Point mutations in a minibinder against a glutamine amidotransferase

The target is a glutamine amidotransferase from Pseudomonadota.

Target sequence: MTNSISTENNQQPLRFAIVIYPDAEVLDFAGPYEVFTTAVRVNQFNWRVQLVAETAMIKARAGFMVQSHATFADAEKPDILVVVGGDHTREVNNPVLLAWVKQASASAKIVASVCTGAFLLAEAGIVNTHNMTTHWEDIADLRRLYPSLNVHENCRVVNQGTLYSSGGISAGIDMALTLVADITKKTDAEATARQMEYRWDDSCLRV

Starting binder sequence: GLQELLERIEALLDEAREANPNFNAMAEERKDVIAEAEAIDPGADPEFHAQVLLRGKSLLQRLPLRRELRARMGGDEAARQ

The two are predicted to dock like this:
């Protein structure tokens, strides 16, 4: 009797949304995007990985022009939500982004931040007393602005329950591989890292 | 003691990352660990007991999720067998 339920679930992709915005850090989104899409190719996963933004076209940091796969107006509800960093200081004041991220987080099974994406999760009210990390340069500001958070330094990846956070830039790659391992299995993440020629640091702090 | 319960929780999390985890047995072990943790007398250090219990419950939150997400990998998991 349970086969009909499993058949329905097997036909739907696991949906990843990587949220980008103006002046987002290029590797913060490109790193996890590459990990998840390489995992699909190497392991034949049924995943749909999308860059999601307020507009169809984003000028990322250093002028890197990126077309989103979906906008906040037409994006599907994700199973895995990844909020990246960059110049977060404007986006903490963007009610459209904050509202969409909060709505998406309510339906997501996993919420993750790269770099200063942690500030956006905190400002949206998604996290309060959680254990998190951010880019090493921004640890002090995260503690000062959101004093209820338990902010860890000297960690590339921190995980509490269904929440993940990483340091900046290349640390997001290690977090994404940790997510692949946690969602599927460790050998799948190892195969993905091997395909990428990336030396994965699986030293996630579990809290 | 509480440290031994944390070690059992971490073993469950490690098993969830294996190729063929026994999710039914893991669900039963999860129930046992939670029941044992809640039955332990806080003793002389109730703050430590509360911290360990909260951490254990946080770690165990991931097990039902890993099972759910692994089930949605049906096509790829079937191909791997």
């Amino acid at each position: 009797m349970t086969n009909s339920i499993s058949t329905e679930n097997n036909q739907q992709p696991l949906r990843f949304a990587i949220v980008i915005y103006p002046d987002a850090e290029v590797l913060d989104f490109a790193g996890p995007y590459e990990v998840f899409t390489t995992a699909v190719r190497v392991n034949q996963f049924n995943w749909r990985v999308q860059l999601v933004a307020e507009t169809a076209m984003i000028k990322a940091r250093a002028g890197f022009m990126v077309q989103s796969h979906a906008t906040f107006a037409d994006a599907e509800k994700p199973d895995i939500l990844v909020v990246v960093g960059g110049d977060h200081t404007r986006e903490v004041n963007n009610p459209v982004l904050l509202a969409w991220v909060k709505q998406a987080s309510a339906s997501a099974k996993i919420v993750a931040s790269v770099c200063t994406g942690a500030f956006l999760l905190a400002e949206a009210g998604i996290v309060n007393t959680h254990n998190m990390t951010t880019h090493w340069e921004d640890i002090a500001d995260l503690r000062r602005l959101y004093p209820s958070l338990n902010v860890h330094e000297n960690c590339r990846v921190v995980n509490q329950g269904t929440l993940y956070s990483s340091g900046g830039i290349s640390a997001g790659i290690d977090m994404a591989l940790t997510l692949v391992a946690d969602i599927t299995k460790k050998t799948d993440a190892e195969a993905t890292a091997r395909q990428m020629e990336y030396r994965w640091d699986d030293s996630c702090l579990r809290v | 003691g509480l440290q031994e319960l944390l070690e059992r929780i971490e073993a469950l999390l490690d098993e969830a990352r294996e190729a063929n985890p026994n999710f039914n047995a893991m669900a039963e072990e999860r129930k046992d660990v939670i029941a044992e943790a809640e039955a332990i007398d806080p003793g002389a250090d109730p703050e430590f007991h509360a911290q360990v219990l909260l951490r254990g419950k946080s770690l165990l939150q991931r097990l039902p999720l890993r099972r759910e997400l692994r089930a949605r990998m049906g096509g790829d998991e079937a191909a791997r067998q």

Structures and outcomes alike are computational: each verdict comes from a prediction, not an assay.

Mutant 1. L65V shortens a hydrophobic side chain in helix 3 of the binder. The starting design cannot be placed reliably on the target, so we cannot say what L65 touches. As a result of the mutation, predicted affinity is gained. The binder now takes up a defined position, with V65 against target K109 and T162. The compact valine plausibly fits beside them more easily than leucine does. L65V becomes the running best.

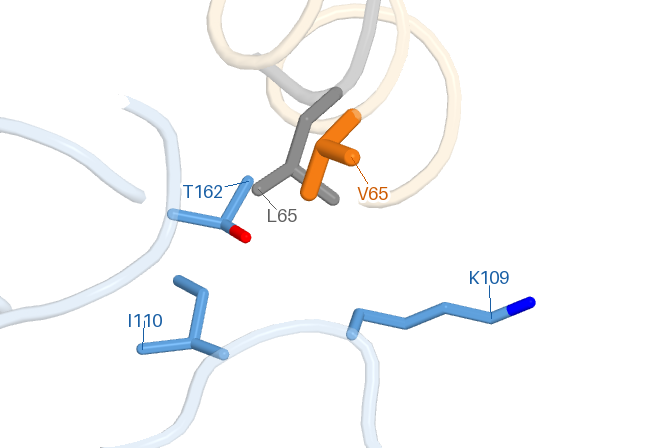
L65V beside target K109, I110 and T162, with the old side chain in gray, the new one in orange and target residues in blue. Only one of the repeated predictions is pictured each time, with dashes for its possible hydrogen bonds; a bond that most other predictions lack is treated as absent in the text.

Mutant 2. L13E puts an acid in helix 1, where the leucine rests against target R206. In this binder, the mutation boosts predicted binding. E13 still lies against R206, while binder R55 loses its hydrogen bond to the R206 backbone and binder E68 its packing with target K109. A carboxylate probably suits the neighboring arginine better than leucine does, although no salt bridge is seen. The running best is now L13E/L65V.

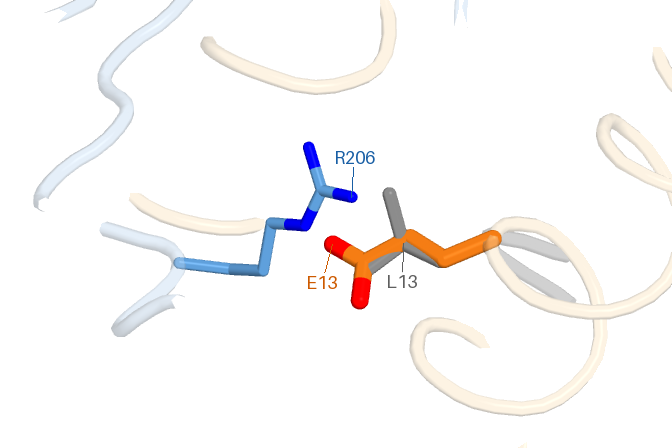
L13E next to target R206.

Mutant 3. A16L enlarges a helix 1 alanine that only grazes target T184. Carrying it, the binder is predicted to interact more weakly than the running best. L16 finds no lasting partner on the target, though binder E68 regains its contact with target K109. The extra bulk seems to add hydrophobic surface with nothing on the target to bury it against. A16 stays.

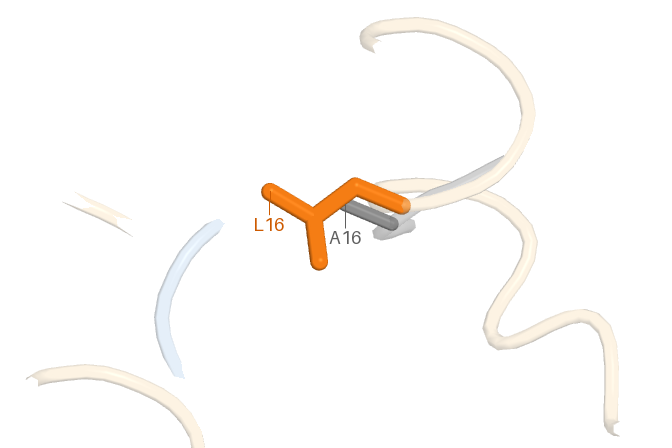
A16L, with no target residue near enough to draw.

Mutant 4. S58L replaces a helix 3 serine that hydrogen bonds to the backbone of target G161 and V207. What this does, basically, is cut predicted binding severely. The binder no longer has a dependable placement. A serine reaching two stretches of backbone probably sits in a tight spot, where leucine would both remove the hydroxyl and crowd its neighbors. S58 is kept.

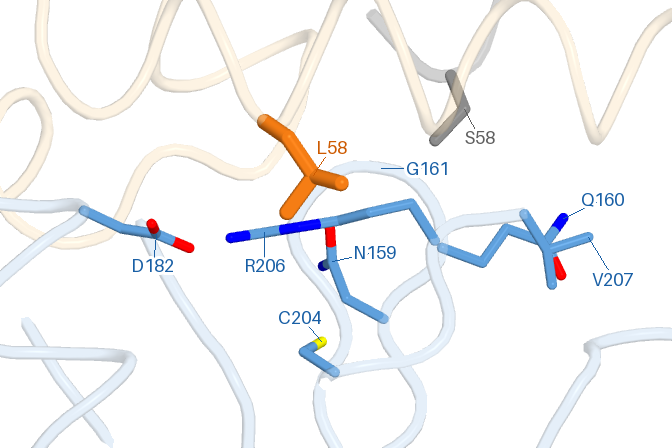
S58L overlaid on the earlier pose, among target residues including G161, D182, R206 and V207.

Mutant 5. R72H changes a helix 3 arginine that lies against target L14 and forms a salt bridge with target D79, despite the like charge of target R15 nearby. The predicted call is much weaker binding. There is no trustworthy complex to inspect, but histidine is shorter and mostly neutral, so it is unlikely to sustain the salt bridge. The mutation is dropped.

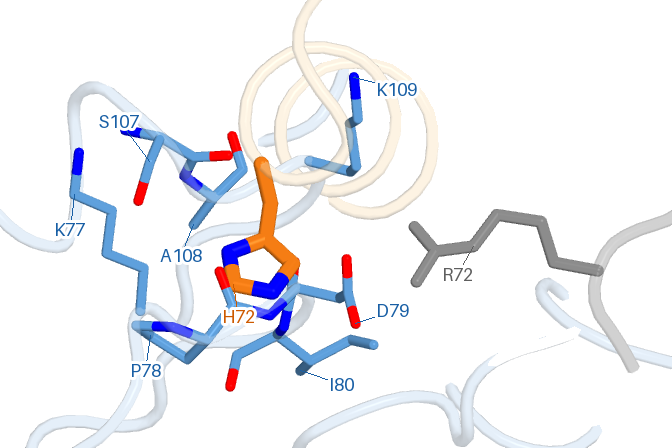
R72H overlaid on the earlier pose, near target residues including K77, D79 and K109.

Mutant 6. R70E reverses a charge in helix 3, where the arginine leans on target T184 and hydrogen bonds to its backbone. As a result, a great deal of predicted affinity is lost. The binder's position again becomes uncertain. Glutamate cannot donate a hydrogen bond to a backbone carbonyl, and it may also be repelled by nearby target D182. R70 stays.

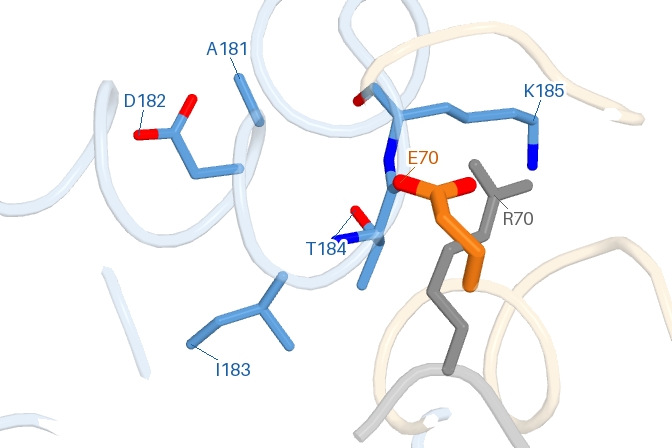
R70E overlaid on the earlier pose, alongside target A181 through K185.

Mutant 7. R72S puts a small polar residue in place of the arginine that engages target L14 and D79. In this binder, the mutation reduces predicted binding, though less drastically than histidine does. S72 merely brushes target N10 and L14, and the salt bridge is gone, while binder E68 picks up target K109. Both replacements suggest that arginine's reach and charge outweigh any repulsion from target R15. R72 is retained.

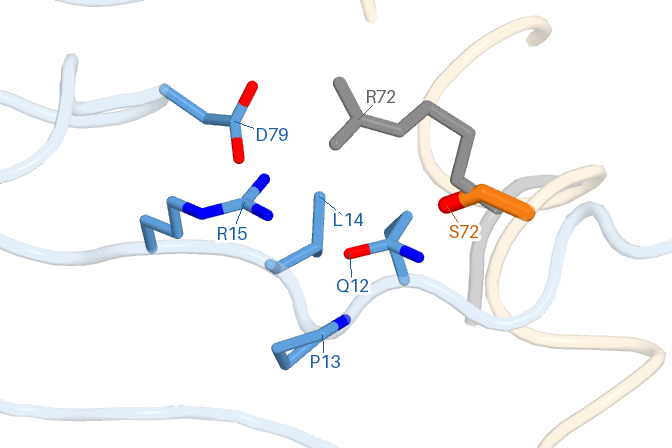
R72S with target Q12, P13, L14, R15 and D79.

Mutant 8. R30A trims a helix 2 arginine that has no persistent contact with the target. Carrying it, the binder forms a modelled interaction stronger than that of the running best. A30 makes no such contact either, so the interface does not explain the gain. An effect on the binder's own fold or overall charge is possible. The running best becomes L13E/R30A/L65V.

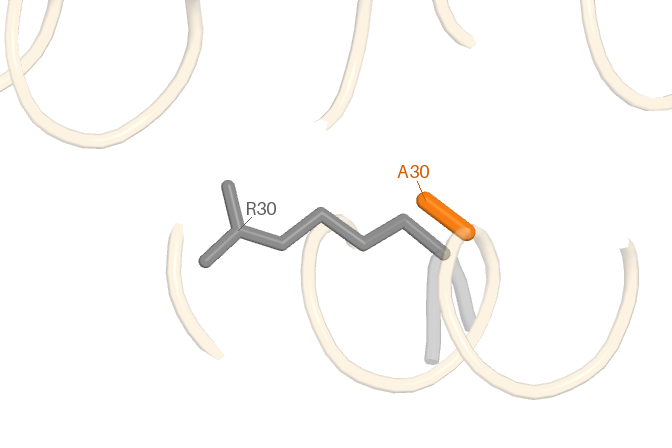
R30A, with no target residue within drawing range.

Mutant 9. L54I swaps a helix 3 leucine, which sits against target V207, for its isomer. What this does is lower predicted binding. I54 still touches V207, so the contacts alone do not account for the loss. Leucine's particular shape may matter here, and isoleucine, branching closer to the backbone, is also somewhat less at home in a helix. L54 stays.

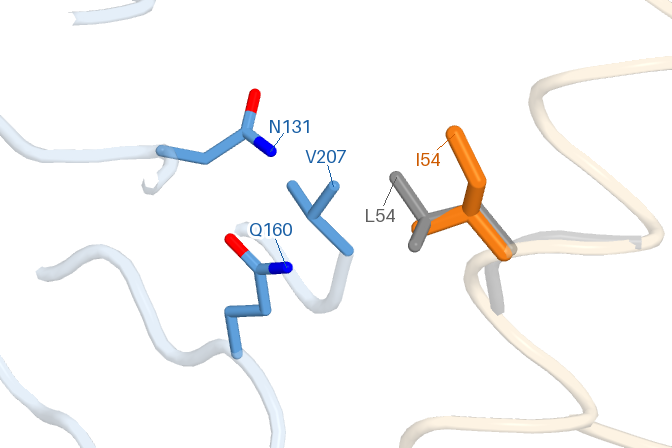
L54I near target N131, Q160 and V207.

Mutant 10. R55D puts a short acid in helix 3, where the arginine lies along target R206 and V207. The prediction here is a large drop in binding. D55 hardly reaches either residue, and a new contact between binder Q61 and target G161 does not compensate. An acid might look attractive beside target R206, but this position apparently depends more on a long side chain covering the target's C-terminal end. Aspartate is also a poor helix former. R55 is kept.

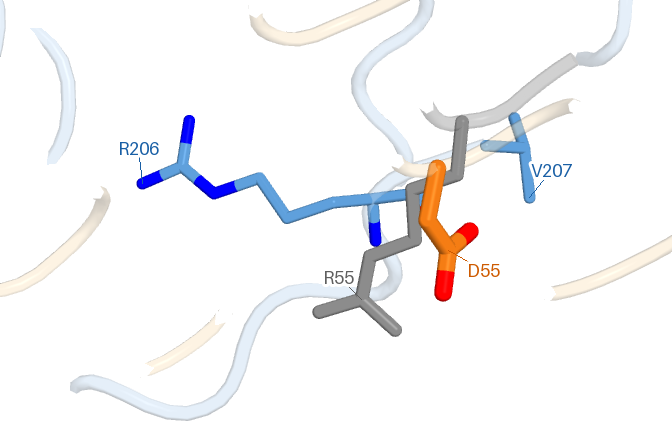
R55D beside target R206 and V207.

Mutant 11. A27I enlarges a helix 2 alanine with no regular partner on the target. As a result, the binder gains predicted affinity. I27 does not engage the target steadily either, leaving the gain without a direct explanation. It might improve packing within the binder and so steady the helices that form the interface. The running best is now L13E/A27I/R30A/L65V.

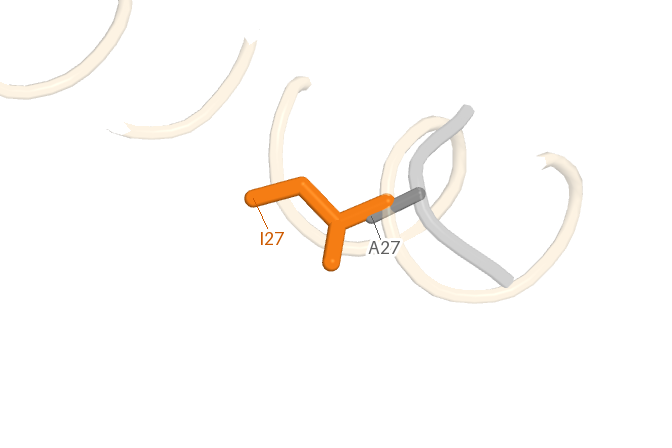
A27I, with no target residue close enough to show.

Mutant 12. L54W puts a large aromatic ring in place of the leucine touching target V207. In this binder, the mutation weakens computed binding. W54 rests on target Q160 instead. Binder L69 gains a contact with target I110, while binder R72 loses its hydrogen bond to the backbone of target P13. Together with L54I, this suggests that leucine's fit against V207 matters more than hydrophobicity alone. The running best is unchanged.

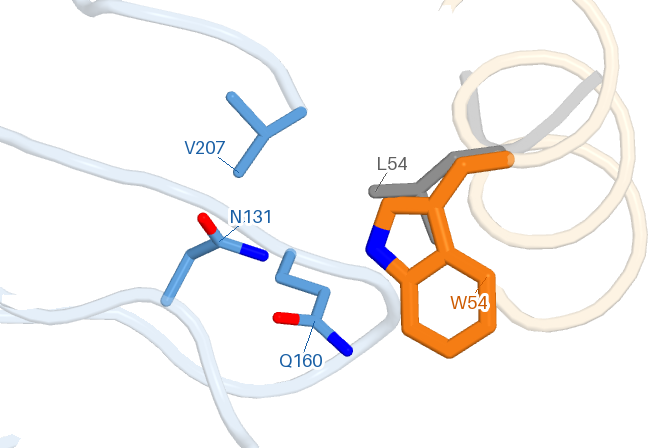
L54W with target N131, Q160 and V207.

Mutant 13. D76H replaces an aspartate late in helix 3 that contacts target N46. Carrying it, the binder forms a predicted interaction that roughly matches that of the running best. H76 has no stable target contact, and binder R17 no longer packs against target A181. The contact with N46 seems to contribute little. The mutation is not carried forward.

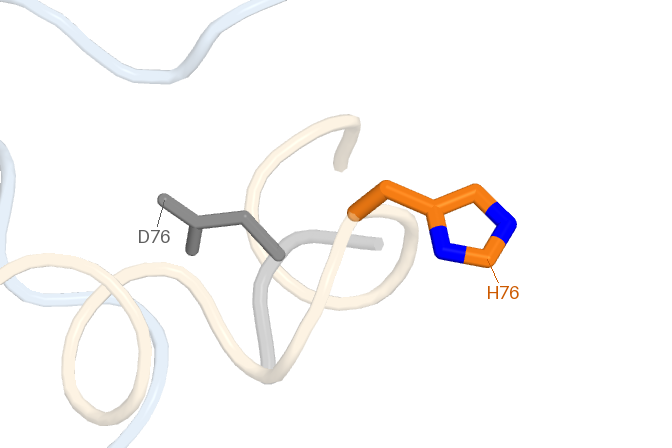
D76H, with the old binder overlaid on the new pose and no target residue near enough to draw.

Mutant 14. D76G removes the side chain that meets target N46 altogether. Basically, this leaves predicted binding about where it was. G76 holds no contact with the target, and the hydrogen bond from binder R72 to target P13 is lost. Glycine usually destabilizes a helix, but this close to the binder's C terminus some fraying may be affordable. D76 stays.

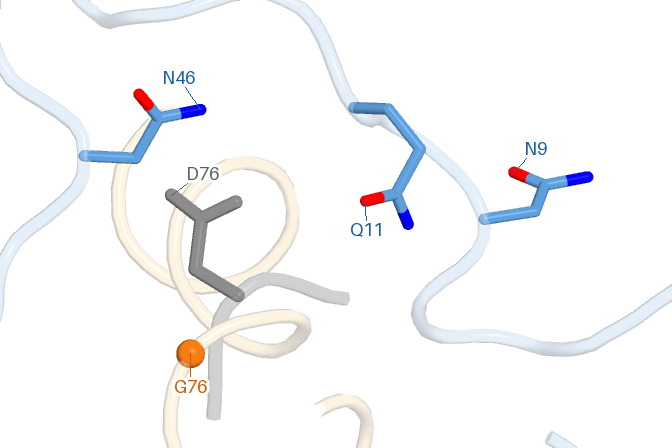
D76G near target N9, Q11 and N46.

Mutant 15. D76Y exchanges the same aspartate, next to target N46, for an aromatic residue. The predicted call is essentially no change in binding. Y76 lies against target F45 and T184 and hydrogen bonds to target K185 and D188. Meanwhile, binder R17 loses its packing with target A181, and binder R72 its hydrogen bond to target P13. Gains and losses may cancel, though the simpler reading of all three substitutions is that this position matters little. The tyrosine is not adopted.

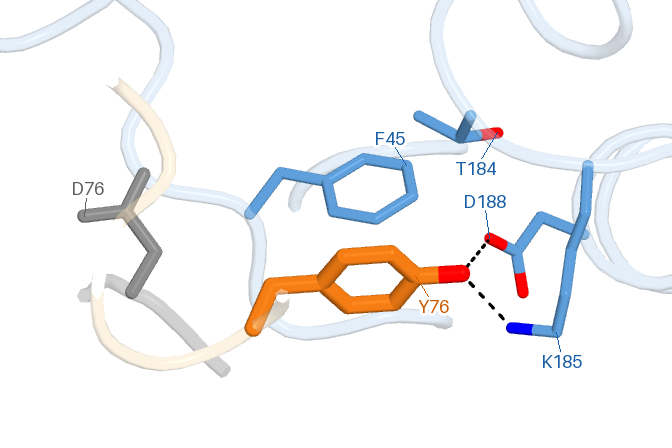
D76Y with target F45, T184, K185 and D188, the old binder overlaid on the new pose.

Mutant 16. G1S adds a small side chain to the binder's N-terminal loop, where glycine makes no sustained target contact. As a result, predicted affinity is neither appreciably gained nor lost. S1 is likewise unengaged. The contacts of binder R17 with target A181 and binder R72 with target P13 disappear here too, which suggests that both are marginal. G1 stays.

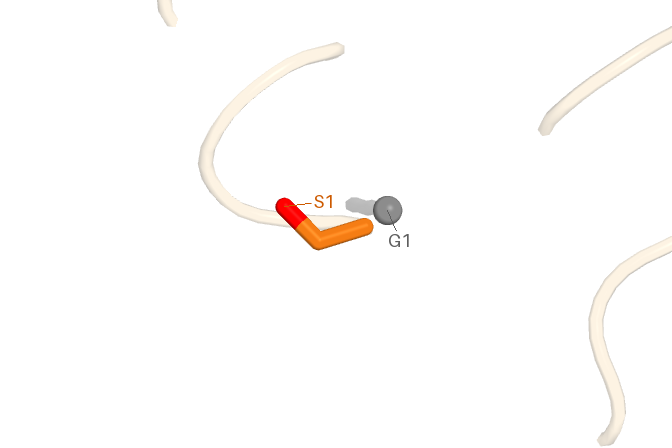
G1S, with no target residue close enough to include.

The best design overall is mutant 11, L13E/A27I/R30A/L65V. It has a confidently modelled interface and is predicted to bind far better than the start.

Final binder sequence: GLQELLERIEALEDEAREANPNFNAMIEEAKDVIAEAEAIDPGADPEFHAQVLLRGKSLLQRLPVRRELRARMGGDEAARQ

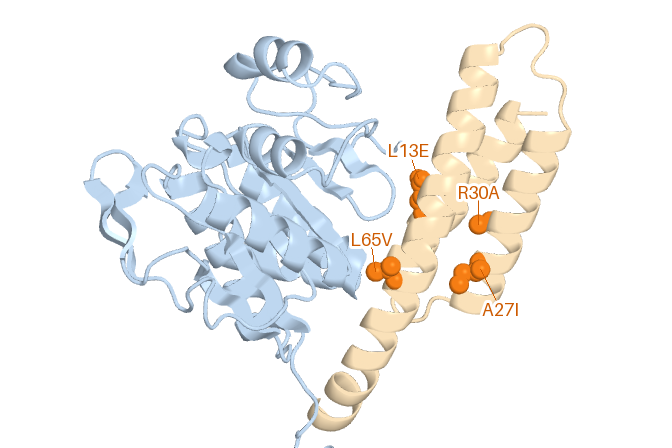
The final complex, with the target in pale blue, the binder in pale orange and side chains that differ from the start as orange spheres.

Against this target, the predictions favor an interface carried by binder helix 3. They prefer a small hydrogen-bonding serine at 58, facing the backbone of target G161 and V207. They also prefer long arginines at 55, against target R206 and V207, at 72, paired with target D79, and at 70, although its earlier contact with target T184 is not seen in the final complex. Hydrophobic positions appear selective for shape, with leucine favored at 54, against target V207, and valine at 65, against target K109 and T162. Binder L69 and M73 cover the hydrophobic patch around target L14, and binder R62, R66 and E68 add polar contacts, but these are untested.

On binder helix 1, glutamate is favored over leucine at 13, beside target R206, while the unmutated binder R17 forms salt bridges with target D182 and D202. Binder I27 and A30 seem to help indirectly, and positions 1 and 76 tolerate the substitutions tried. The predictions argue against bulk at binder positions 16 and 58, reshaping L54, and giving up the helix 3 arginines at 55, 70 and 72 for shorter or acidic residues.